# Fitting a minibinder to a CaMKII association-domain protein

The surface this binder covers has two main parts: a loop displaying proline and isoleucine among polar residues, and a helix bearing aromatic rings and positive charges. Nearby strands add an arginine. It belongs to a calcium/calmodulin-dependent protein kinase II (CaMKII) association-domain-containing protein from unclassified Candidatus Omnitrophota.

Target sequence: MKTETQAKTSYKLSSWIPPEWNQTQRDVWNCLETHWDHLINKRVDEFIKYIHPDMVGYGHESPIPVDRPWLEKWVGFWTRSTNIAICELRPIQMKIHGDIAILQYFIFTVEVNQEGGKRVIRRYTMTWKKTPERWVVIASHNNLMNETLKD

Starting 90-residue minibinder: SSGGKLSRRSKKAFKAVLKAAIYQAPLPLTREDFLELYEDLKDVSVEFIREVIEEFAEEVGNEGVLDYFPKDEDIIRFLRKLLRFLESLQ

Modelled complex:
Amino acid sequence: MKTETQAKTSYKLSSWIPPEWNQTQRDVWNCLETHWDHLINKRVDEFIKYIHPDMVGYGHESPIPVDRPWLEKWVGFWTRSTNIAICELRPIQMKIHGDIAILQYFIFTVEVNQEGGKRVIRRYTMTWKKTPERWVVIASHNNLMNETLKD
Amino acid sequence: SSGGKLSRRSKKAFKAVLKAAIYQAPLPLTREDFLELYEDLKDVSVEFIREVIEEFAEEVGNEGVLDYFPKDEDIIRFLRKLLRFLESLQ
């Protein structure tokens, strides 16, 4: 067991599951939590396992759609320069249609890079697809709702 | 097309697109910016675009930008997606 000689950086993923969600909805949400936990801990290869090979999406104001090859490059790029100090996942709704789940949620992060820290709020619509191993993202769209630089 | 370049205005617009796509930054371009970029991109060389991408990486101080475009094929795919978007504005 590793000793505690280093300063402990504490951040955590927090979320809650609406009490009315059934087991399938809980399973999808758990996959989302695990997906974000991998990003927080910079486990790039594990993060990518939650992305369907055919995934397509858009981020905020980019005119260029993203796909899995683009996202693989992005996560490596971003995790080298940015740390997530705090991450909150706030569910809005989830609809299950067989092996497809459509999920909407907000995420609140405190992100730290060379320029300092900032509080970021994004809203997501994601489509998840069930595979034998796990639910994975097959479509994603987000909007940046607010970005505040911390002094 | 191996002879084309971007105008100064179009080069600036293309860099704004890169910033939006890579950094998820706002894209403050006008319809006129998009129209001029579209016309310039029809005949632009991949070689010139790689130079512009290199300029962008230097400007933002992050050589990691180049990892998005390791091969000319990556630039061509990016340009095709961008051209489809620009065509939709016509």

All structures and binding outcomes here come from computation, and none from measurement. Mutations are always in the binder. Each mutant is built from and compared with the working design, the best so far, which is initially the starting sequence.

## 1. p.Ala21Asn/p.Ile22Leu/p.Gly64Ser

Q: In binder helix 1, Ala21 rests on target Ile64 and Trp70, and Ile22 on target Trp70 and Phe77. Gly64, in helix 4, grazes target Phe77 and Arg80. Is p.Ala21Asn/p.Ile22Leu/p.Gly64Ser neutral for binding?

A: No, it is predicted to be highly detrimental. No reliable bound arrangement emerges, so contacts cannot tell us which mutation is responsible.

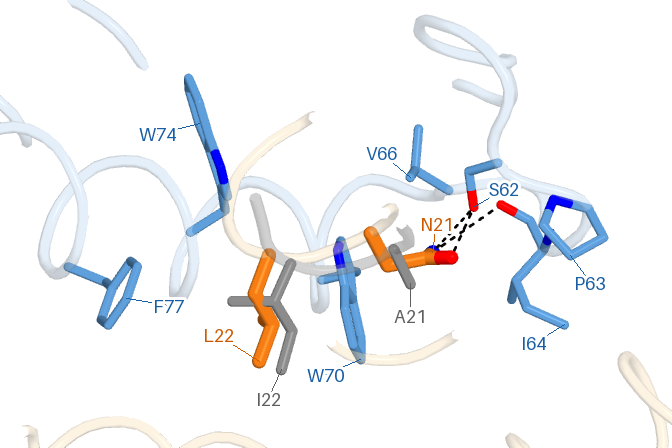
Close-up of p.Ala21Asn/p.Ile22Leu with target Ile64, Trp70 and Phe77, showing old side chains in gray, new ones in orange and target residues in blue. The close-ups each come from a single predicted structure, whose polar contacts are dashed; only those that persist from model to model count as bonds in the text.

## 2. p.Ala21Val/p.Gly64Asp

Q: Binder Ala21 still meets target Ile64 and Trp70, and Gly64 skims target Phe77 and Arg80. Could you say whether p.Ala21Val/p.Gly64Asp is favourable for binding?

A: No, the prediction is unfavourable. The binder's placement is uncertain, leaving the cause open, and we keep the starting design.

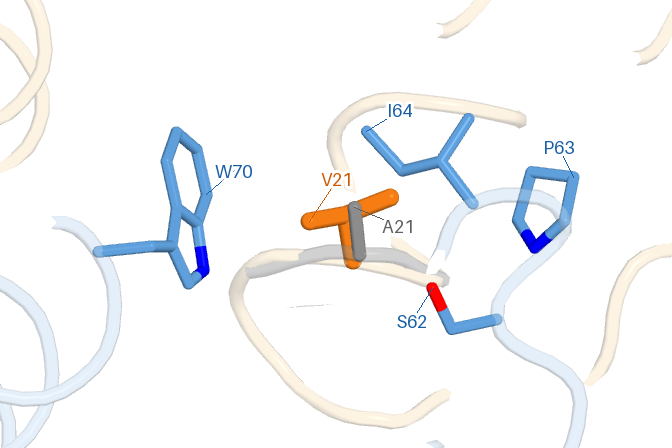
Close-up of p.Ala21Val with target Pro63, Ile64 and Trp70.

## 3. p.Ala21Val/p.Gly64Asp/p.Tyr68Leu

Q: Take that pair again, and also change helix 4's Tyr68, which lies against target Trp70, Lys73, Trp74 and Phe77, with a backbone hydrogen bond to that lysine. Does p.Ala21Val/p.Gly64Asp/p.Tyr68Leu leave binding unchanged?

A: No, predicted binding goes up, and this becomes the working design. Leu68 keeps those neighbours without the hydrogen bond. Val21 touches target Pro63, Ile64 and Trp70, while Asp64 meets target Phe77 and forms a salt bridge with target Arg80. Only Leu68 distinguishes this from mutant 2, so it makes the difference in this background, perhaps by fitting among the rings more easily than tyrosine.

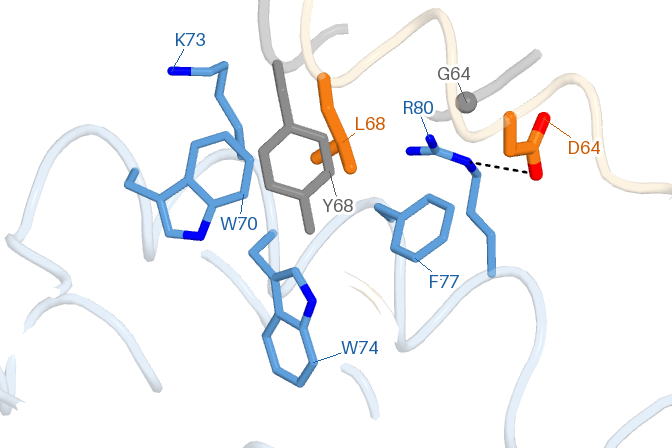
Close-up of p.Gly64Asp/p.Tyr68Leu with target Trp70, Trp74, Phe77 and Arg80.

## 4. p.Ile22Val/p.Asp64Glu/p.Phe78Tyr

Q: Binder Ile22 contacts target Trp70 and Phe77, Asp64 pairs with target Arg80, and helix 5's Phe78 touches target Ile64. With p.Ile22Val/p.Asp64Glu/p.Phe78Tyr, would binding get stronger?

A: No, it is expected to weaken sharply. Glu64 and Tyr78 retain their predecessors' partners, but Val22 no longer reaches target Trp70. That lost hydrophobic contact is a plausible cause, though it is not isolated.

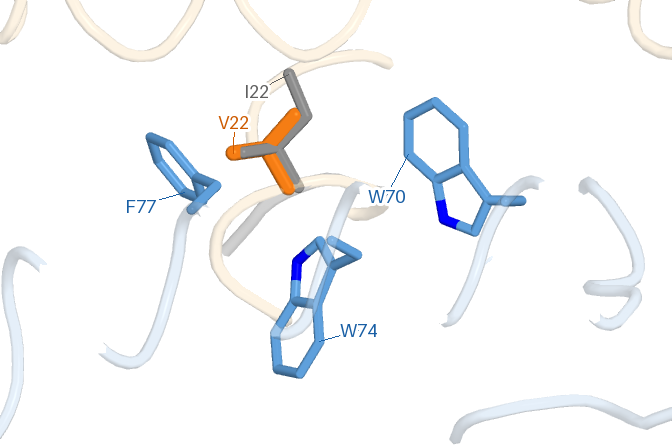
Close-up of p.Ile22Val with target Trp70, Trp74 and Phe77.

## 5. p.Gln24Glu/p.Leu68Phe

Q: Gln24, in a binder loop, hydrogen-bonds to target Arg122, and Leu68 sits against the target's aromatic helix. Does p.Gln24Glu/p.Leu68Phe damage binding?

A: It doesn't; modelled binding is about the same, and the working design stays. Glu24 forms a salt bridge with target Arg122, and Phe68 restores the backbone hydrogen bond to target Lys73. Both mutations may be minor, or their effects may cancel.

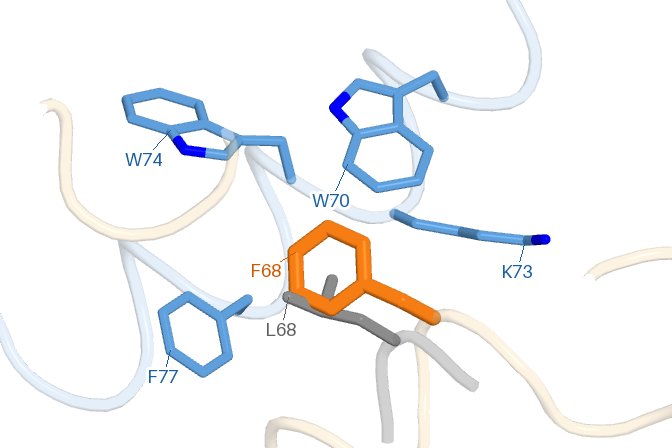
Close-up of p.Leu68Phe with target Trp70, Lys73, Trp74 and Phe77.

## 6. p.Val17Ile/p.Gln24Glu/p.Glu51Lys

Q: Helix 1's Val17 brushes target Pro63, Gln24 bonds to target Arg122, and helix 3's Glu51 has no lasting target contact. Would dropping p.Val17Ile/p.Gln24Glu/p.Glu51Lys mean missing a better binder?

A: Yes, it is predicted to bind better, and all three mutations carry forward. Glu24 pairs with target Arg122 and touches target His60 and Leu144. Ile17 only skims the target loop, and Lys51 finds no steady partner. Charge pairing is a likely contributor, although Glu24 brings no net gain alongside Phe68 in mutant 5.

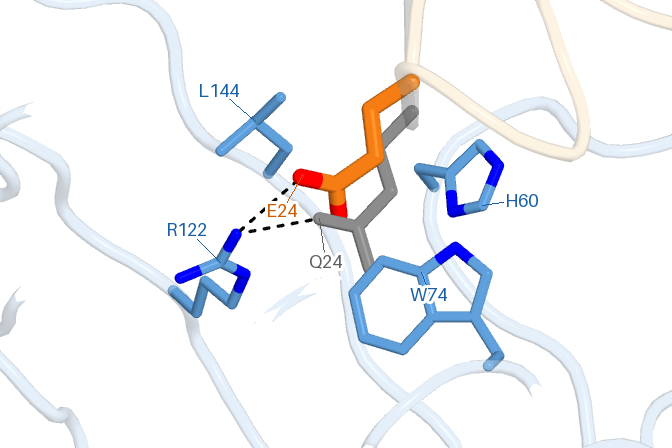
Close-up of p.Gln24Glu with target His60, Arg122 and Leu144.

## 7. p.Ile22Asp/p.Tyr23Ile/p.Leu82Val

Q: Binder Ile22 meets target Trp70 and shares target Phe77 with Tyr23, while helix 5's Leu82 touches target Ile64. Is p.Ile22Asp/p.Tyr23Ile/p.Leu82Val a neutral change?

A: No, computed binding deteriorates severely. There is no dependable complex to inspect, but placing aspartate's charge against aromatic rings could be costly.

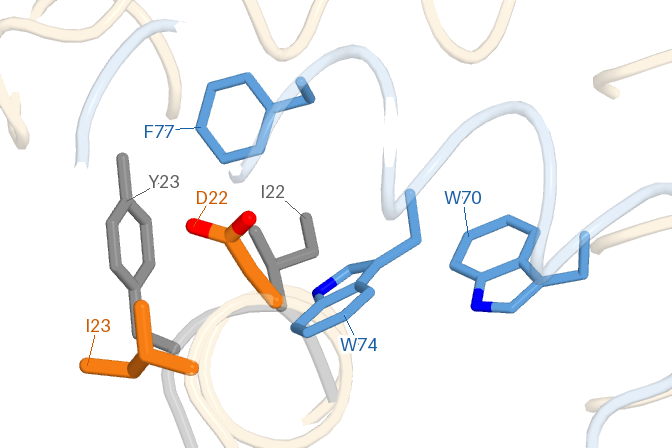
Close-up of p.Ile22Asp/p.Tyr23Ile with target Trp70, Trp74 and Phe77.

## 8. p.Asn62Trp/p.Lys81Trp

Q: Binder loop residue Asn62 grazes target Phe77. Helix 5's Lys81 lies on target Ile64 and pairs with target Asp67. Would you call p.Asn62Trp/p.Lys81Trp favourable?

A: No, it is predicted to be very unfavourable, and the binder cannot be placed with confidence. Tryptophan cannot supply lysine's salt bridge, and the added bulk may also interfere.

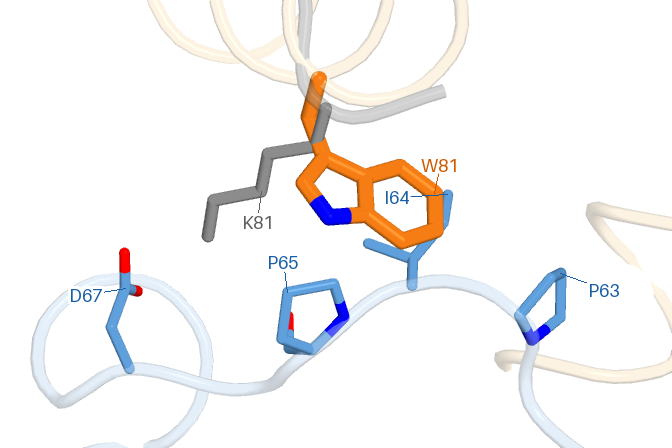
Close-up of p.Lys81Trp, laid onto the working design's pose, with target Ile64, Pro65 and Asp67.

## 9. p.Tyr23Val/p.Glu24Thr/p.Pro70Glu

Q: Binder Tyr23 touches target Phe77, Glu24 pairs with target Arg122, and loop residue Pro70 rests on target Lys73. Does p.Tyr23Val/p.Glu24Thr/p.Pro70Glu leave binding unchanged?

A: No, modelled binding goes down steeply. Val23 and Glu70 make no steady contact, and Thr24 keeps only target His60. Binder Ile22 also loses target Trp70, and Leu68 loses target Trp74. Together these losses probably outweigh Phe78's new contact with target Trp70.

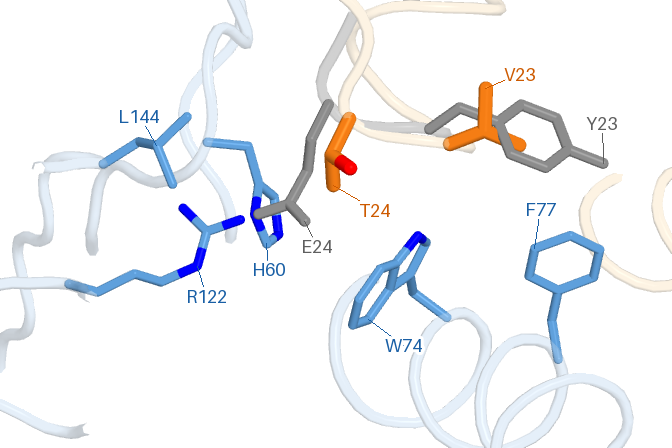
Close-up of p.Tyr23Val/p.Glu24Thr with target His60, Phe77 and Arg122.

## 10. p.Val21Gln/p.Arg80Glu

Q: Binder Val21 sits against target Ile64 and Trp70, while the binder's own Arg80, in helix 5, has no regular target partner. Would p.Val21Gln/p.Arg80Glu strengthen binding?

A: Yes, predicted binding gets stronger, giving a new working design. Gln21 keeps both contacts and hydrogen-bonds to target Ser62, and binder Ile17 and Ala20 settle against the target loop. Glutamine seems suited to this partly polar spot. Glu80 makes no steady contact, but binder Arg77 no longer sits near the similarly charged target Lys73, so reduced repulsion may also help.

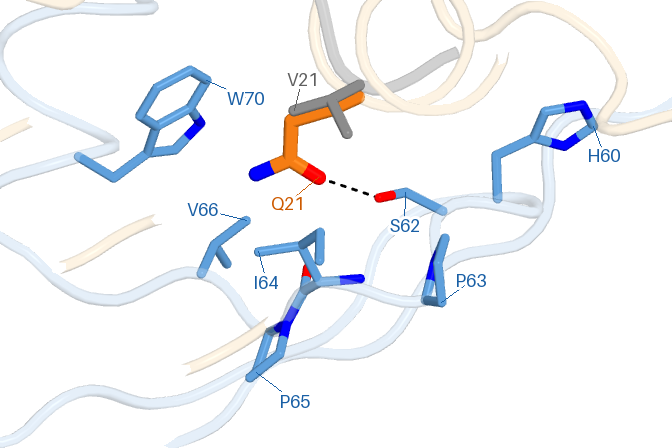
Close-up of p.Val21Gln with target Ser62, Ile64 and Trp70.

## 11. p.Glu24Arg/p.Leu27Phe

Q: Binder Glu24 pairs with target Arg122. In the same loop, Leu27 touches target Pro63 and makes a backbone hydrogen bond to target Glu61. Does p.Glu24Arg/p.Leu27Phe damage binding?

A: It does; computed binding suffers. Arg24 touches target Glu61 and Trp74 but puts positive charge beside target Arg122. Phe27 keeps the proline contact without the hydrogen bond, and Gln21's bond shifts from target Ser62 to target Ile64's backbone. Repulsion and a disturbed loop could both contribute.

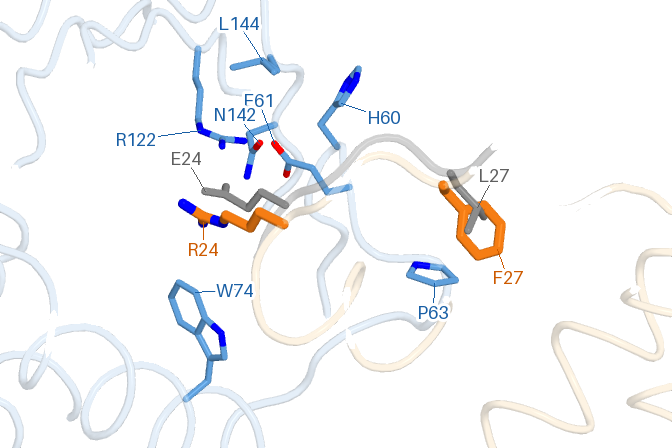
Close-up of p.Glu24Arg/p.Leu27Phe with target Glu61, Pro63 and Arg122.

## 12. p.Ala20Ser/p.Gln21Gly/p.Ile22Ala

Q: Binder Ala20 and Gln21 meet target Ser62, and Ile22 spans target Trp70 and Phe77. If we skipped p.Ala20Ser/p.Gln21Gly/p.Ile22Ala, would we miss a better binder?

A: No, drop it; predicted binding declines greatly. No trustworthy complex results. Trimming side chains presumably removes packing, and glycine may loosen helix 1.

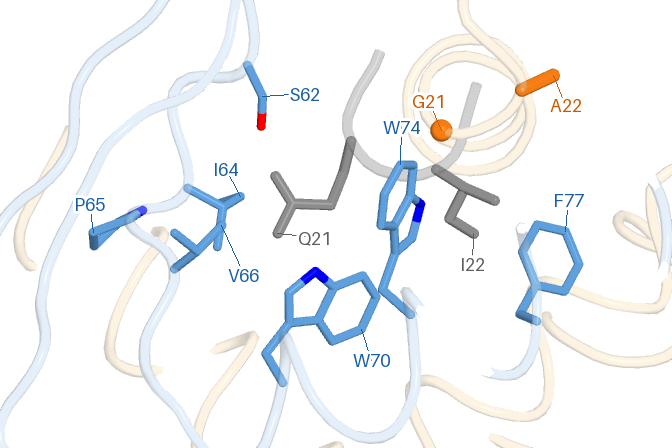
Close-up of p.Gln21Gly/p.Ile22Ala, laid onto the working design's pose, with target Ser62, Trp70 and Phe77.

## 13. p.Ile22Ala/p.Leu27Val

Q: Binder Ile22 lies on target Trp70 and Phe77, and Leu27 engages target Glu61 and Pro63. Is p.Ile22Ala/p.Leu27Val neutral for binding?

A: No, it is modelled as detrimental. Ala22 keeps target Phe77 and a backbone hydrogen bond to target Trp74 but, like valine earlier, loses target Trp70. Val27 scarcely reaches its partners. Both side chains appear too short.

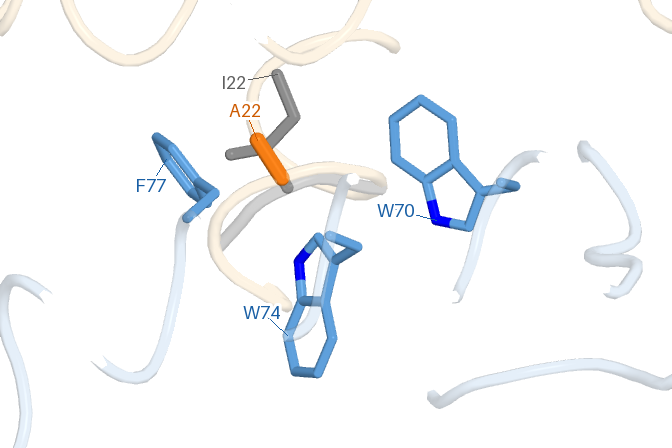
Close-up of p.Ile22Ala with target Trp70, Trp74 and Phe77.

## 14. p.Gln21Pro/p.Pro26Ser/p.Lys81Gln

Q: Binder Gln21 bonds to target Ser62, loop residue Pro26 brushes target His60 and Glu61, and Lys81 engages target Asp67 and the backbone of target Pro65. Could you say whether p.Gln21Pro/p.Pro26Ser/p.Lys81Gln favours binding?

A: No, the prediction is strongly unfavourable, with the bound arrangement unresolved. Proline may disrupt helix 1, and neutral Gln81 cannot form a salt bridge.

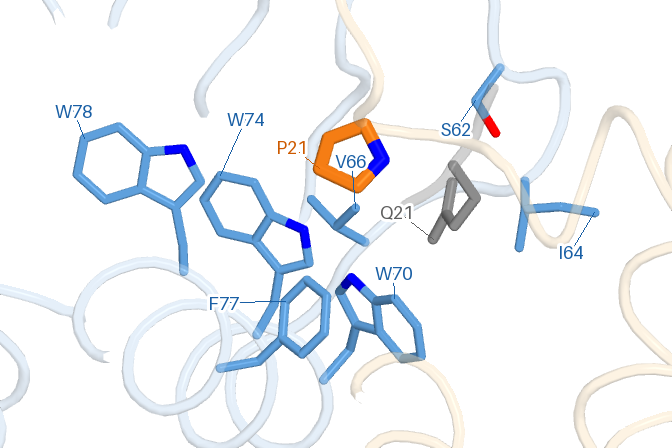
Close-up of p.Gln21Pro, laid onto the working design's pose, with target Ser62, Ile64 and Trp70.

## 15. p.Gln21Ala/p.Leu27Ser/p.Lys81Leu

Q: Binder Gln21, Leu27 and Lys81 hydrogen-bond to target Ser62, Glu61 and Pro65, respectively. Does p.Gln21Ala/p.Leu27Ser/p.Lys81Leu leave binding unchanged?

A: No, expected binding falls a long way. Ala21 makes only glancing contacts, and Ser27 none that last. Leu81 touches target Ile64 and Pro65 but loses the hydrogen bond and the salt bridge to target Asp67. The hold on the target loop seems to loosen throughout.

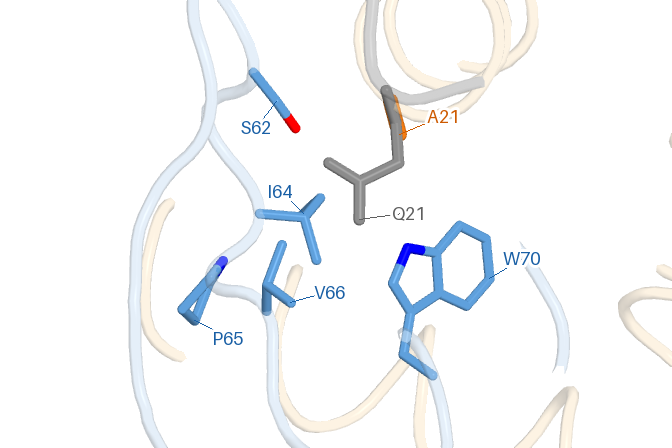
Close-up of p.Gln21Ala with target Ser62, Ile64 and Trp70.

## 16. p.Asp67Met/p.Asp74Leu/p.Phe78Tyr

Q: The binder's Asp67, in helix 4, and Asp74, in helix 5, pair with target Arg80 and Lys73, respectively. Phe78 touches target Ile64. With p.Asp67Met/p.Asp74Leu/p.Phe78Tyr, would binding get stronger?

A: No, it is predicted to weaken instead. Each position keeps its partner, but Met67 and Leu74 replace salt bridges with simple packing, which may be a poor trade. Tyr78, also present in mutant 4, could share the blame.

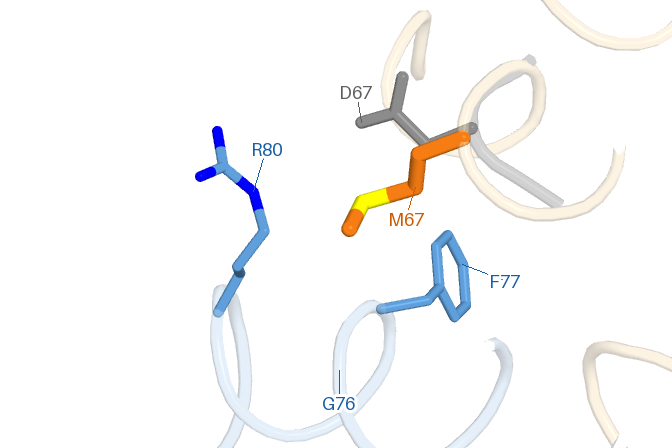
Close-up of p.Asp67Met with target Phe77 and Arg80.

## What this target wants

The best design is mutant 10, predicted to bind far better than the start. It carries p.Val17Ile/p.Ala21Gln/p.Gln24Glu/p.Glu51Lys/p.Gly64Asp/p.Tyr68Leu/p.Arg80Glu.

Final sequence: SSGGKLSRRSKKAFKAILKAQIYEAPLPLTREDFLELYEDLKDVSVEFIRKVIEEFAEEVGNEDVLDLFPKDEDIIRFLEKLLRFLESLQ

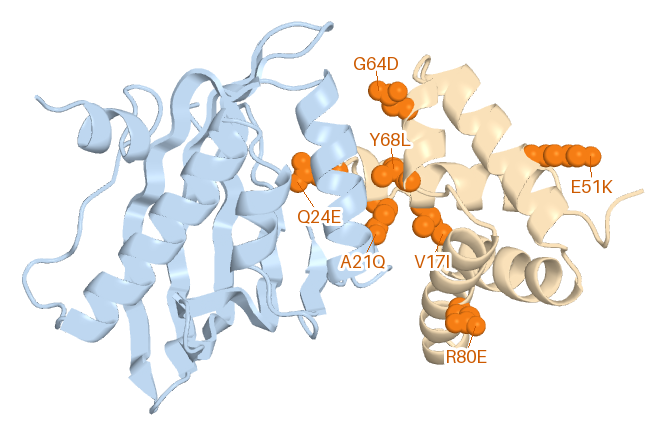
The final complex, with the target pale blue, the binder pale orange and side chains that differ from the start as orange spheres.

Against target Trp70, Trp74 and Phe77, the predictions favour hydrophobic side chains of the right reach: binder Ile22 and Leu68, supported by Tyr23, Val65 and Phe69. Leucine over tyrosine at 68 is the only preference isolated by a direct comparison; the others are inferred from grouped mutations.

Along the target loop, they favour packing combined with polar bonds. Binder Gln21 bonds to target Ser62, Leu27 to target Glu61, and Lys81 to target Pro65 and Asp67. Binder Ile17, Phe78, Leu82 and Phe85 cover target Pro63 and Ile64.

Around these patches, they favour acidic partners for the target's positive charges: binder Glu24 for target Arg122, binder Asp64 and Asp67 for target Arg80, and binder Asp74 for target Lys73.

In the binder, the predictions argue against shortening the side chains at 22, 23 or 27, putting charge at 22, placing glycine or proline at 21, and removing or reversing the charges that form salt bridges.